# Side-chain replacements in a minibinder against a DUF86 protein

The target is a DUF86 domain-containing protein from the Rhizobium/Agrobacterium group.

Target sequence: MSFDRGRLLDHIEQMEEAAENAIAFVSNSEKIDVIRDIKTQMAVSMALVILGESVAKVLRLNPHIGDDHPEIPWMKIKAMRNLVAHDYFELEFEVVWKTVREDLPQLLAQLRALRHIHAQGE

Starting binder sequence: DLLDRIRELLERMKELARRGENEEEFVRTYYEAMRVAGEAGKNPEYFDAIISILRGFAAELKNSPELNEFLAKVNEDPSAQAVFEAERERERQ

The two are predicted to dock like this:
């Protein structure tokens, strides 16, 4: 590890927590039920902002991590921050929904593996 | 400063939920907090603080009975739903 490993691990853990929360908020829900569920959309939006900000920090602390772990969609995740952080969103709710239901579970597994690797002093 | 503004807005949301009042204002305050967070996020020096603030509030959304009871009222309030739908339509454009 050539950078601040403790801070990197903290941010990876924050990514894991945000992904877990987003998945949990939409678990057992139909998309049409979520469209009008303000609580769920607030919670998912906040989780995606946290995830995107954490990715930005991970990329800054370890600029090569994107090349070392190309299976993780770093730039797509970082872009999700814009969903709620600006007056102009670049992603539609349809994309957000699919990301949380279809992509985040695999991402969570990948993050846990990544944290394990860096915790062992790679 | 923008971080204090974010904290103030999130605390107001919690106060509205505790009182069980003003479902429409709750939704407006949420979107204002997110707009301020986005503006603050343009400065990388604020990343840790924004994440910490939002993680705290997300935990309350998950775990607070008062907030969850109020959000159920918000979900069924026509005026709050109208604000929510208007904000989503603006974001889509």
């Amino acid at each position: 590890m050539s950078f601040d490993r403790g801070r990197l691990l903290d941010h990876i853990e924050q990514m894991e927590e945000a992904a877990e929360n987003a998945i949990a908020f939409v678990s057992n829900s139909e998309k049409i039920d979520v469209i009008r569920d303000i609580k769920t959309q607030m919670a998912v939006s906040m989780a995606l902002v946290i995830l995107g900000e954490s990715v930005a920090k991970v990329l800054r602390l370890n600029p090569h991590i994107g090349d070392d772990h190309p299976e993780i969609p770093w730039m797509k995740i970082k872009a999700m921050r814009n969903l709620v952080a600006h007056d102009y969103f670049e992603l539609e709710f349809e994309v957000v929904w699919k990301t949380v239901r279809e992509d985040l579970p695999q991402l969570l597994a990948q993050l846990r593996a990544l944290r394990h690797i860096h915790a062992q002093g790679e | 400063d923008l971080l204090d503004r974010i904290r103030e807005l999130l605390e107001r949301m919690k106060e509205l939920a505790r009182r069980g009042e003003n479902e429409e204002e709750f939704v407006r305050t949420y979107y204002e907090a997110m707009r301020v967070a986005g503006e603050a996020g343009k400065n990388p020096e604020y990343f840790d603080a924004i994440i910490s603030i939002l993680r705290g509030f997300a935990a309350e959304l998950k775990n607070s009975p008062e907030l969850n009871e109020f959000l159920a009222k918000v979900n069924e309030d026509p005026s709050a739903q109208a604000v929510f739908e208007a904000e989503r339509e603006r974001e889509r454009q």

All structures here are modeled, so every effect on binding is a prediction, not a measurement.

## Binder helices 3 and 5

Step 1, K62->R, is predicted to leave the stability of the complex about unchanged. On binder helix 3, the lysine hydrogen bonds to target N21, whereas arginine keeps the charge but only grazes that residue. Elsewhere, the backbone of binder G38 gains a hydrogen bond to target H86. The starting design remains the incumbent, the best so far and the base for each new step.

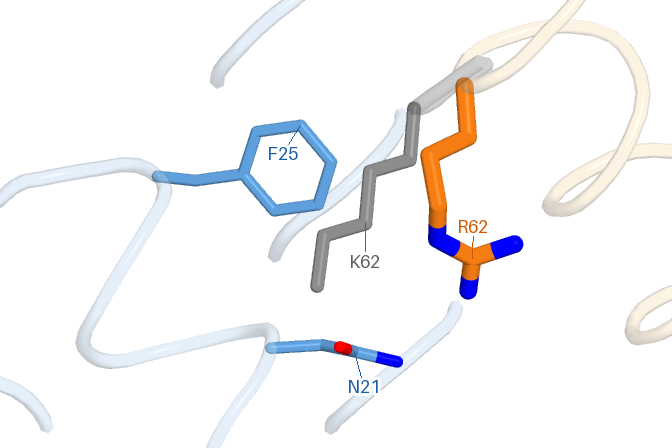
K62->R, with the old side chain in gray, the new one in orange and target N21 and F25 in blue. The close-ups each come from a single predicted structure, whose polar contacts are dashed; only those that persist from model to model count as bonds in the text.

In step 2, R88->A has little predicted effect. This helix 5 arginine only brushes target I35, Q41 and F93, so there is probably little to lose when alanine makes no lasting contact. Binder M34 also slips off target M46, and the replacement is not kept.

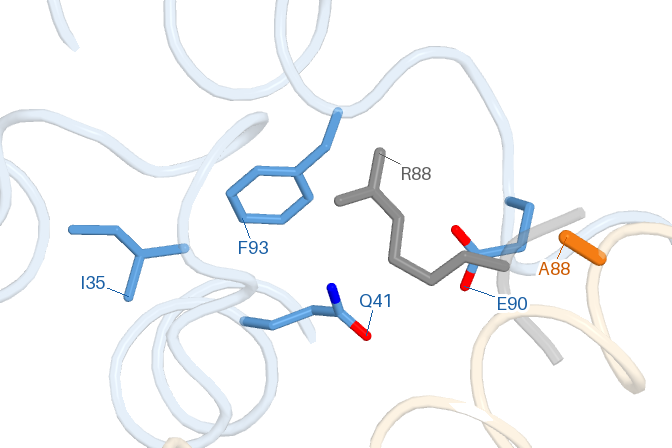
R88->A beside target I35, Q41, E90 and F93.

F47->W, in step 3, is predicted to neither stabilize nor destabilize the complex appreciably. The helix 3 phenylalanine rests against target E53. Tryptophan, with its larger ring and NH donor, adds a hydrogen bond to that glutamate and reaches target A56 and K57. Binder D48 gains a salt bridge to target R7, while binder K42 leaves target H86. The added contacts bring no clear benefit, and the incumbent stays.

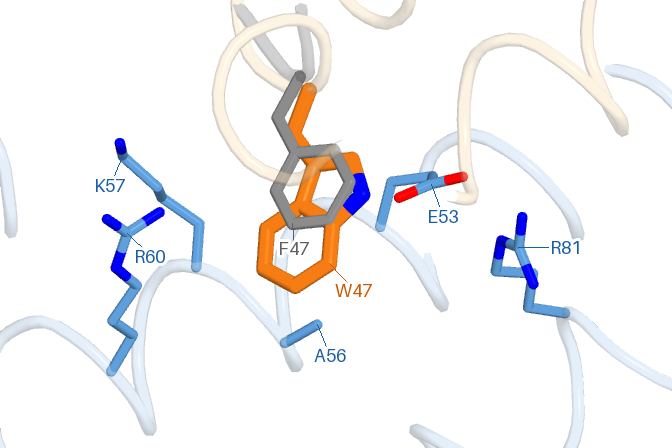
F47->W among target E53, A56, K57, R60 and R81.

## Binder helix 4 and the surrounding helices

Step 4 combines N68->E/R88->E and is predicted to destabilize the complex strongly. In the incumbent, N68 on helix 4 hydrogen bonds to target K39 and lies against it, while binder R88 is peripheral. Glutamate might seem a natural partner for lysine, but the variant has no reliable modeled placement, so its contacts cannot explain the result.

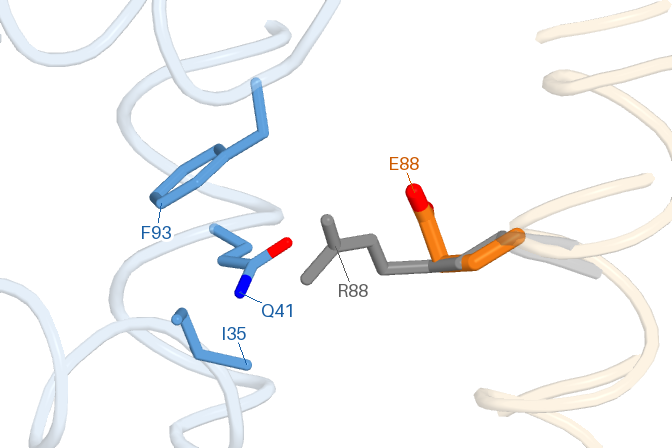
R88->E near target I35, Q41 and F93, with the variant superimposed on the incumbent's pose.

With Y30->K/I51->V, step 5 is predicted to destabilize the complex. Y30 on binder helix 2 covers target M42 and M46, and binder I51 fits against target E53, S54 and K57. How the variant docks is uncertain. A charge beside the methionines or a shorter side chain on helix 3 could each be responsible.

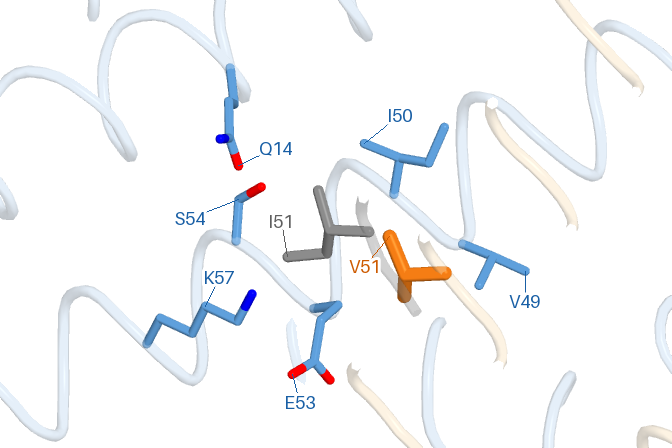
I51->V with target I50, E53, S54 and K57 nearby.

Step 6, R35->K/N75->M, is predicted to destabilize the complex greatly. R35 on binder helix 2 has no persistent target partner, but N75 on helix 4 hydrogen bonds to target D37 and the backbone of target I38. Methionine lacks the amide for those bonds, making it the likelier cause, although the replacements are not separated and the new pose is unreliable.

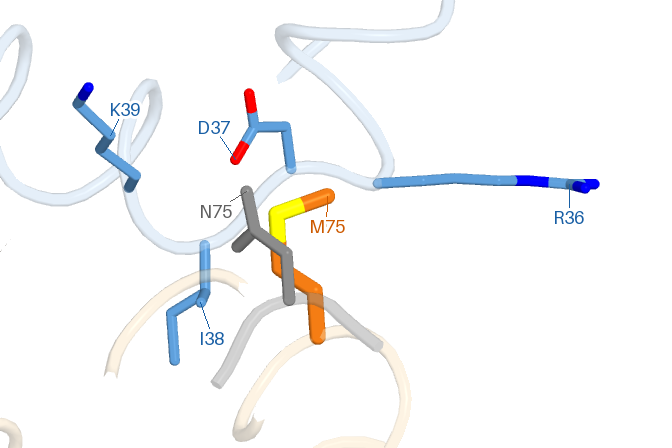
N75->M facing target R36, D37, I38 and K39.

For N75->W/E91->F in step 7, the prediction is again a large destabilization. Tryptophan puts a bulky ring where the compact amide meets target D37 and I38, and phenylalanine replaces a helix 5 glutamate that leans on target F89. With no dependable pose, crowding at binder position 75 is only a possible explanation.

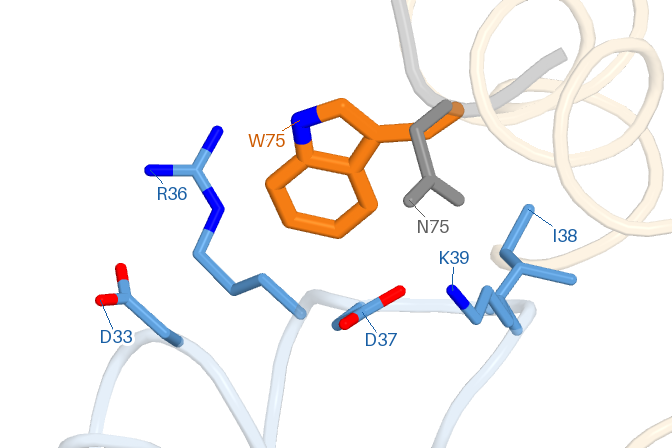
N75->W alongside target D33, R36, D37, I38 and K39.

Step 8 introduces A58->P/N68->T, which is predicted to destabilize the complex. Binder A58 only skims target M46, but proline lacks a backbone NH and may distort helix 3. Threonine may also fail to reproduce the hydrogen bond from binder N68 to target K39. The modeled arrangement is too uncertain to tell.

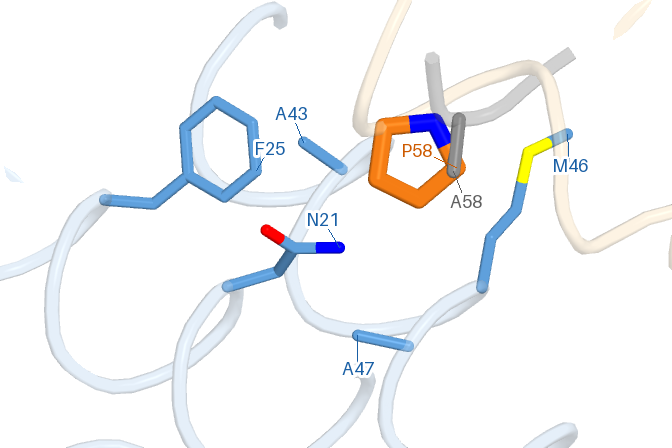
A58->P near target N21, F25, A43, M46 and A47.

In step 9, F47->D/N75->G is predicted to destabilize the complex severely. Aspartate puts a negative charge where the binder's ring meets target E53, and glycine removes the side chain that engages target D37 and I38. Repulsion and lost hydrogen bonds are both plausible, though no trustworthy pose confirms either.

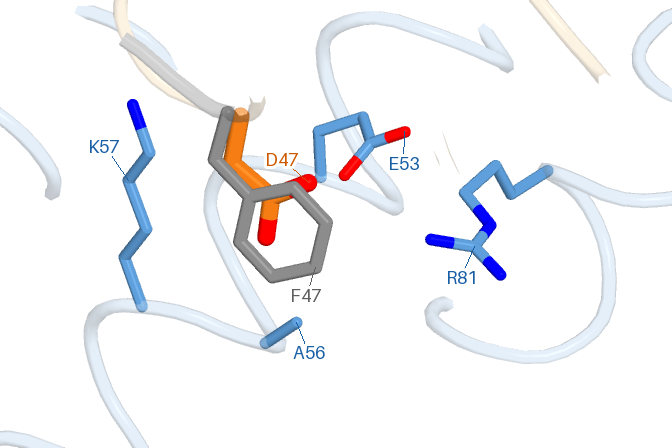
F47->D near target E53, A56, K57 and R81, with the variant overlaid on the incumbent's pose.

Step 10, L54->H/N75->L, is also predicted to destabilize the complex strongly. L54 on binder helix 3 sits on target V49 and I50, a nonpolar patch that probably suits histidine less well. Leucine at binder position 75 approximates asparagine's size without its hydrogen bonding groups. The variant's own contacts remain unresolved.

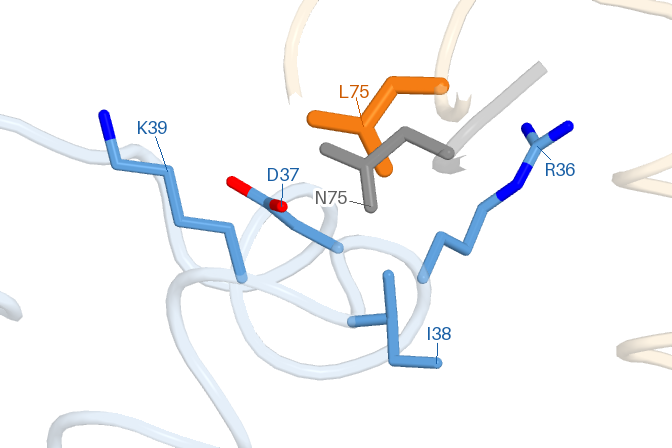
N75->L opposite target R36, D37, I38 and K39.

N68->L stands alone in step 11 and is predicted to destabilize the complex sharply. Leucine's side chain cannot accept the hydrogen bond from target K39, and the binder finds no well-defined placement. Together with the glutamate and threonine variants, this suggests that the site depends on asparagine's particular shape and polarity.

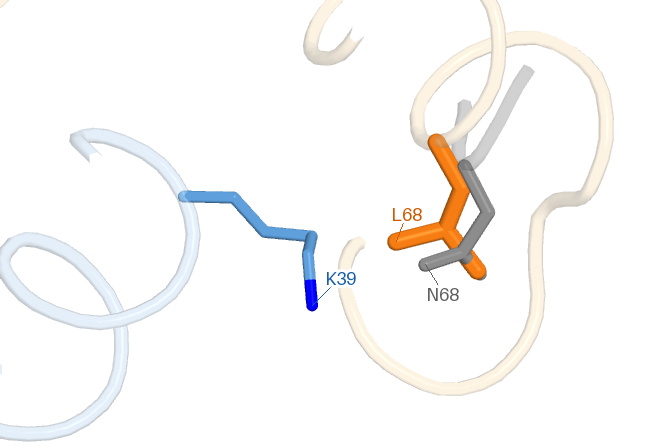
N68->L next to target K39.

Step 12 pairs F57->E/L71->I and is predicted to destabilize the complex. F57 on binder helix 3 contacts target M46, and L71 on helix 4 lies along target K39. A carboxylate against methionine, or altered branching beside the lysine, could be costly, but the docking is uncertain. The starting design is still the incumbent.

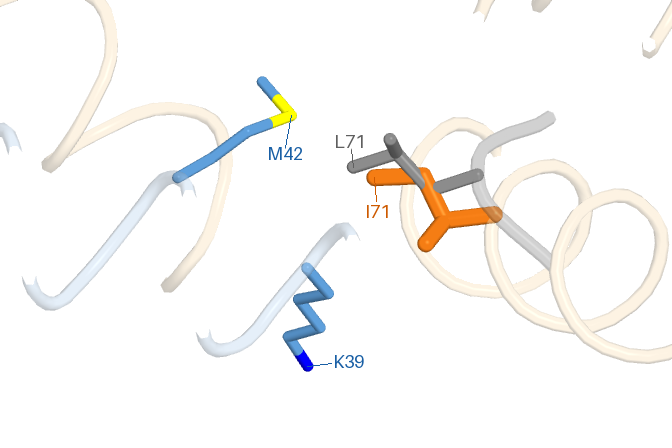
L71->I beside target K39 and M42.

## The end of binder helix 5 and the middle of helix 3

Step 13, F57->V/E91->D, leaves predicted stability about the same. Valine still meets target M46, suggesting that a smaller nonpolar residue can serve here. The shorter aspartate scarcely reaches target F89. Binder M34 loses target M46, and binder Q81 loses its hydrogen bond to the backbone of target R36. Neither replacement is carried forward.

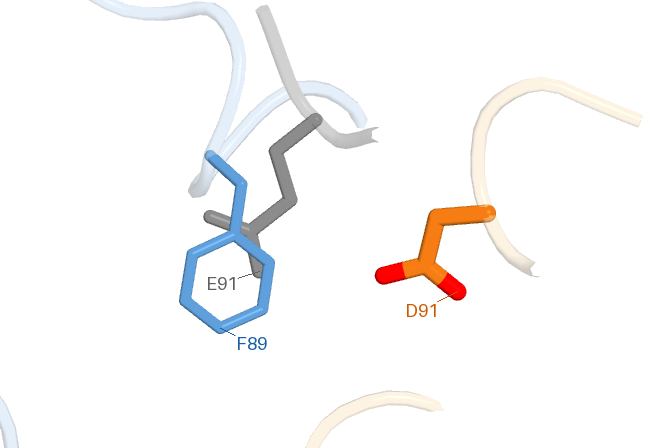
E91->D by target F89, with the old binder superimposed on the new pose.

In step 14, E91->K is predicted to stabilize the complex. Where glutamate simply rests on target F89, lysine also hydrogen bonds to that residue's backbone and contacts target E90. Binder R90 gains a salt bridge to target E90, so the charge reversal probably suits this acidic loop. The gain comes despite binder M34, K42 and L54 losing their packing with target M46, H86 and I50, respectively. This variant becomes the incumbent.

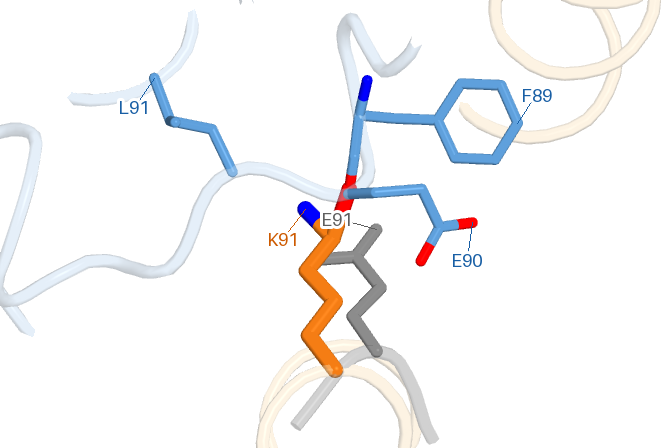
E91->K by target F89, E90 and L91, with the old binder overlaid on the new pose.

Step 15 applies A58->V/K91->R and is predicted to stabilize the complex greatly. Alanine only brushes target M46 and I50, whereas valine nestles against target N21, F25 and M46, apparently filling spare room. Arginine keeps the positive charge and the contact with target E90, but gives up target F89.

Elsewhere, binder M34 moves from target F89 back to M46, binder L54 regains target I50, and binder K62 hydrogen bonds to target N21. Binder R90 loses its salt bridge to target E90. Neither replacement can be credited alone, and both pass into the new incumbent.

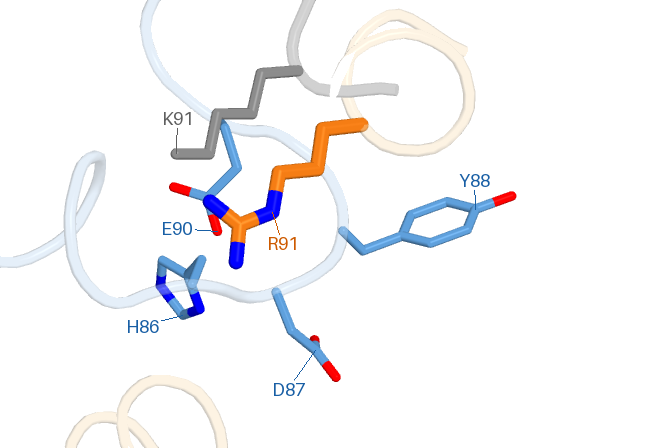
K91->R near target H86, D87, Y88 and E90, with the old binder placed on the new pose.

## The end of binder helix 2

With A37->I/G41->I, step 16 is predicted to stabilize the complex further. Glycine hardly reaches target E53 and R81, while isoleucine presses against both and against target N82, plausibly using the carbon portions of these polar side chains. Binder position 37 goes from no sustained contact to a light touch on target V49 and A85, and binder F57 adds target M42. Position 41 shows the clearer change, but its effect is not isolated. Both replacements are kept.

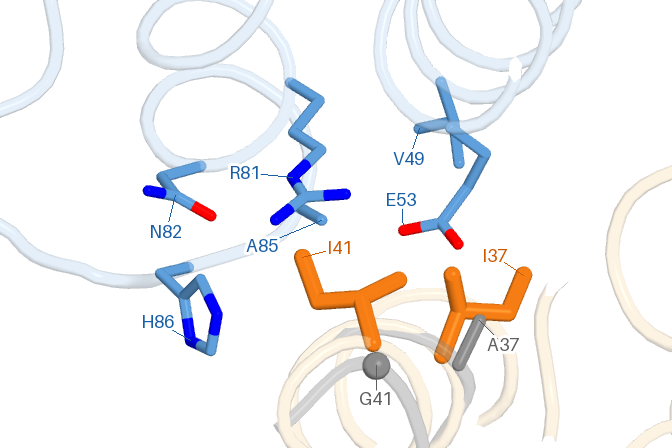
A37->I/G41->I among target V49, E53, R81, N82, A85 and H86.

## The whole interface

The best design overall is that of step 16. It carries A37->I/G41->I/A58->V/E91->R relative to the start and is predicted to form a far more stable complex.

Final binder sequence: DLLDRIRELLERMKELARRGENEEEFVRTYYEAMRVIGEAIKNPEYFDAIISILRGFVAELKNSPELNEFLAKVNEDPSAQAVFEAERERRRQ

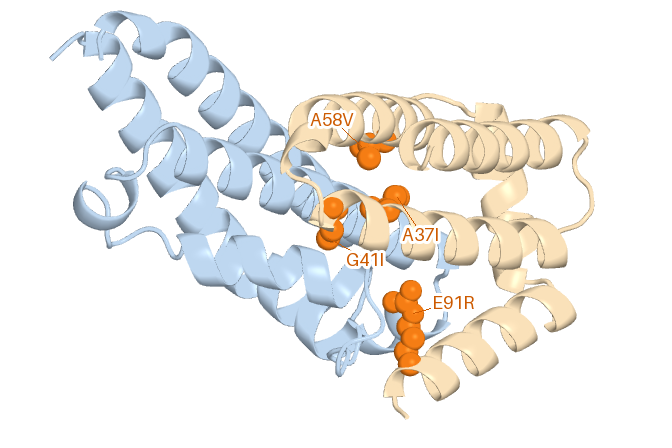
The final complex, with the target in pale blue, the binder in pale orange and side chains that differ from the start as orange spheres.

The predictions favor a binder that covers target F25, M42, M46, V49 and I50 with largely nonpolar side chains, here Y30, L54, F57, V58 and L61. Beside that patch, binder I41, F47 and I51 surround target E53, while binder D48 and R55 form salt bridges to target K57 and E17. They also favor asparagine at binder positions 68 and 75, hydrogen bonding to the target stretch from D37 to K39, and a long, positive side chain at binder position 91, facing target E90.

The clearest thing to avoid is leucine at binder position 68. Paired replacements also argue, less directly, against losing binder N75, putting proline at position 58, or introducing charged or more polar side chains at positions 30, 47, 54 and 57.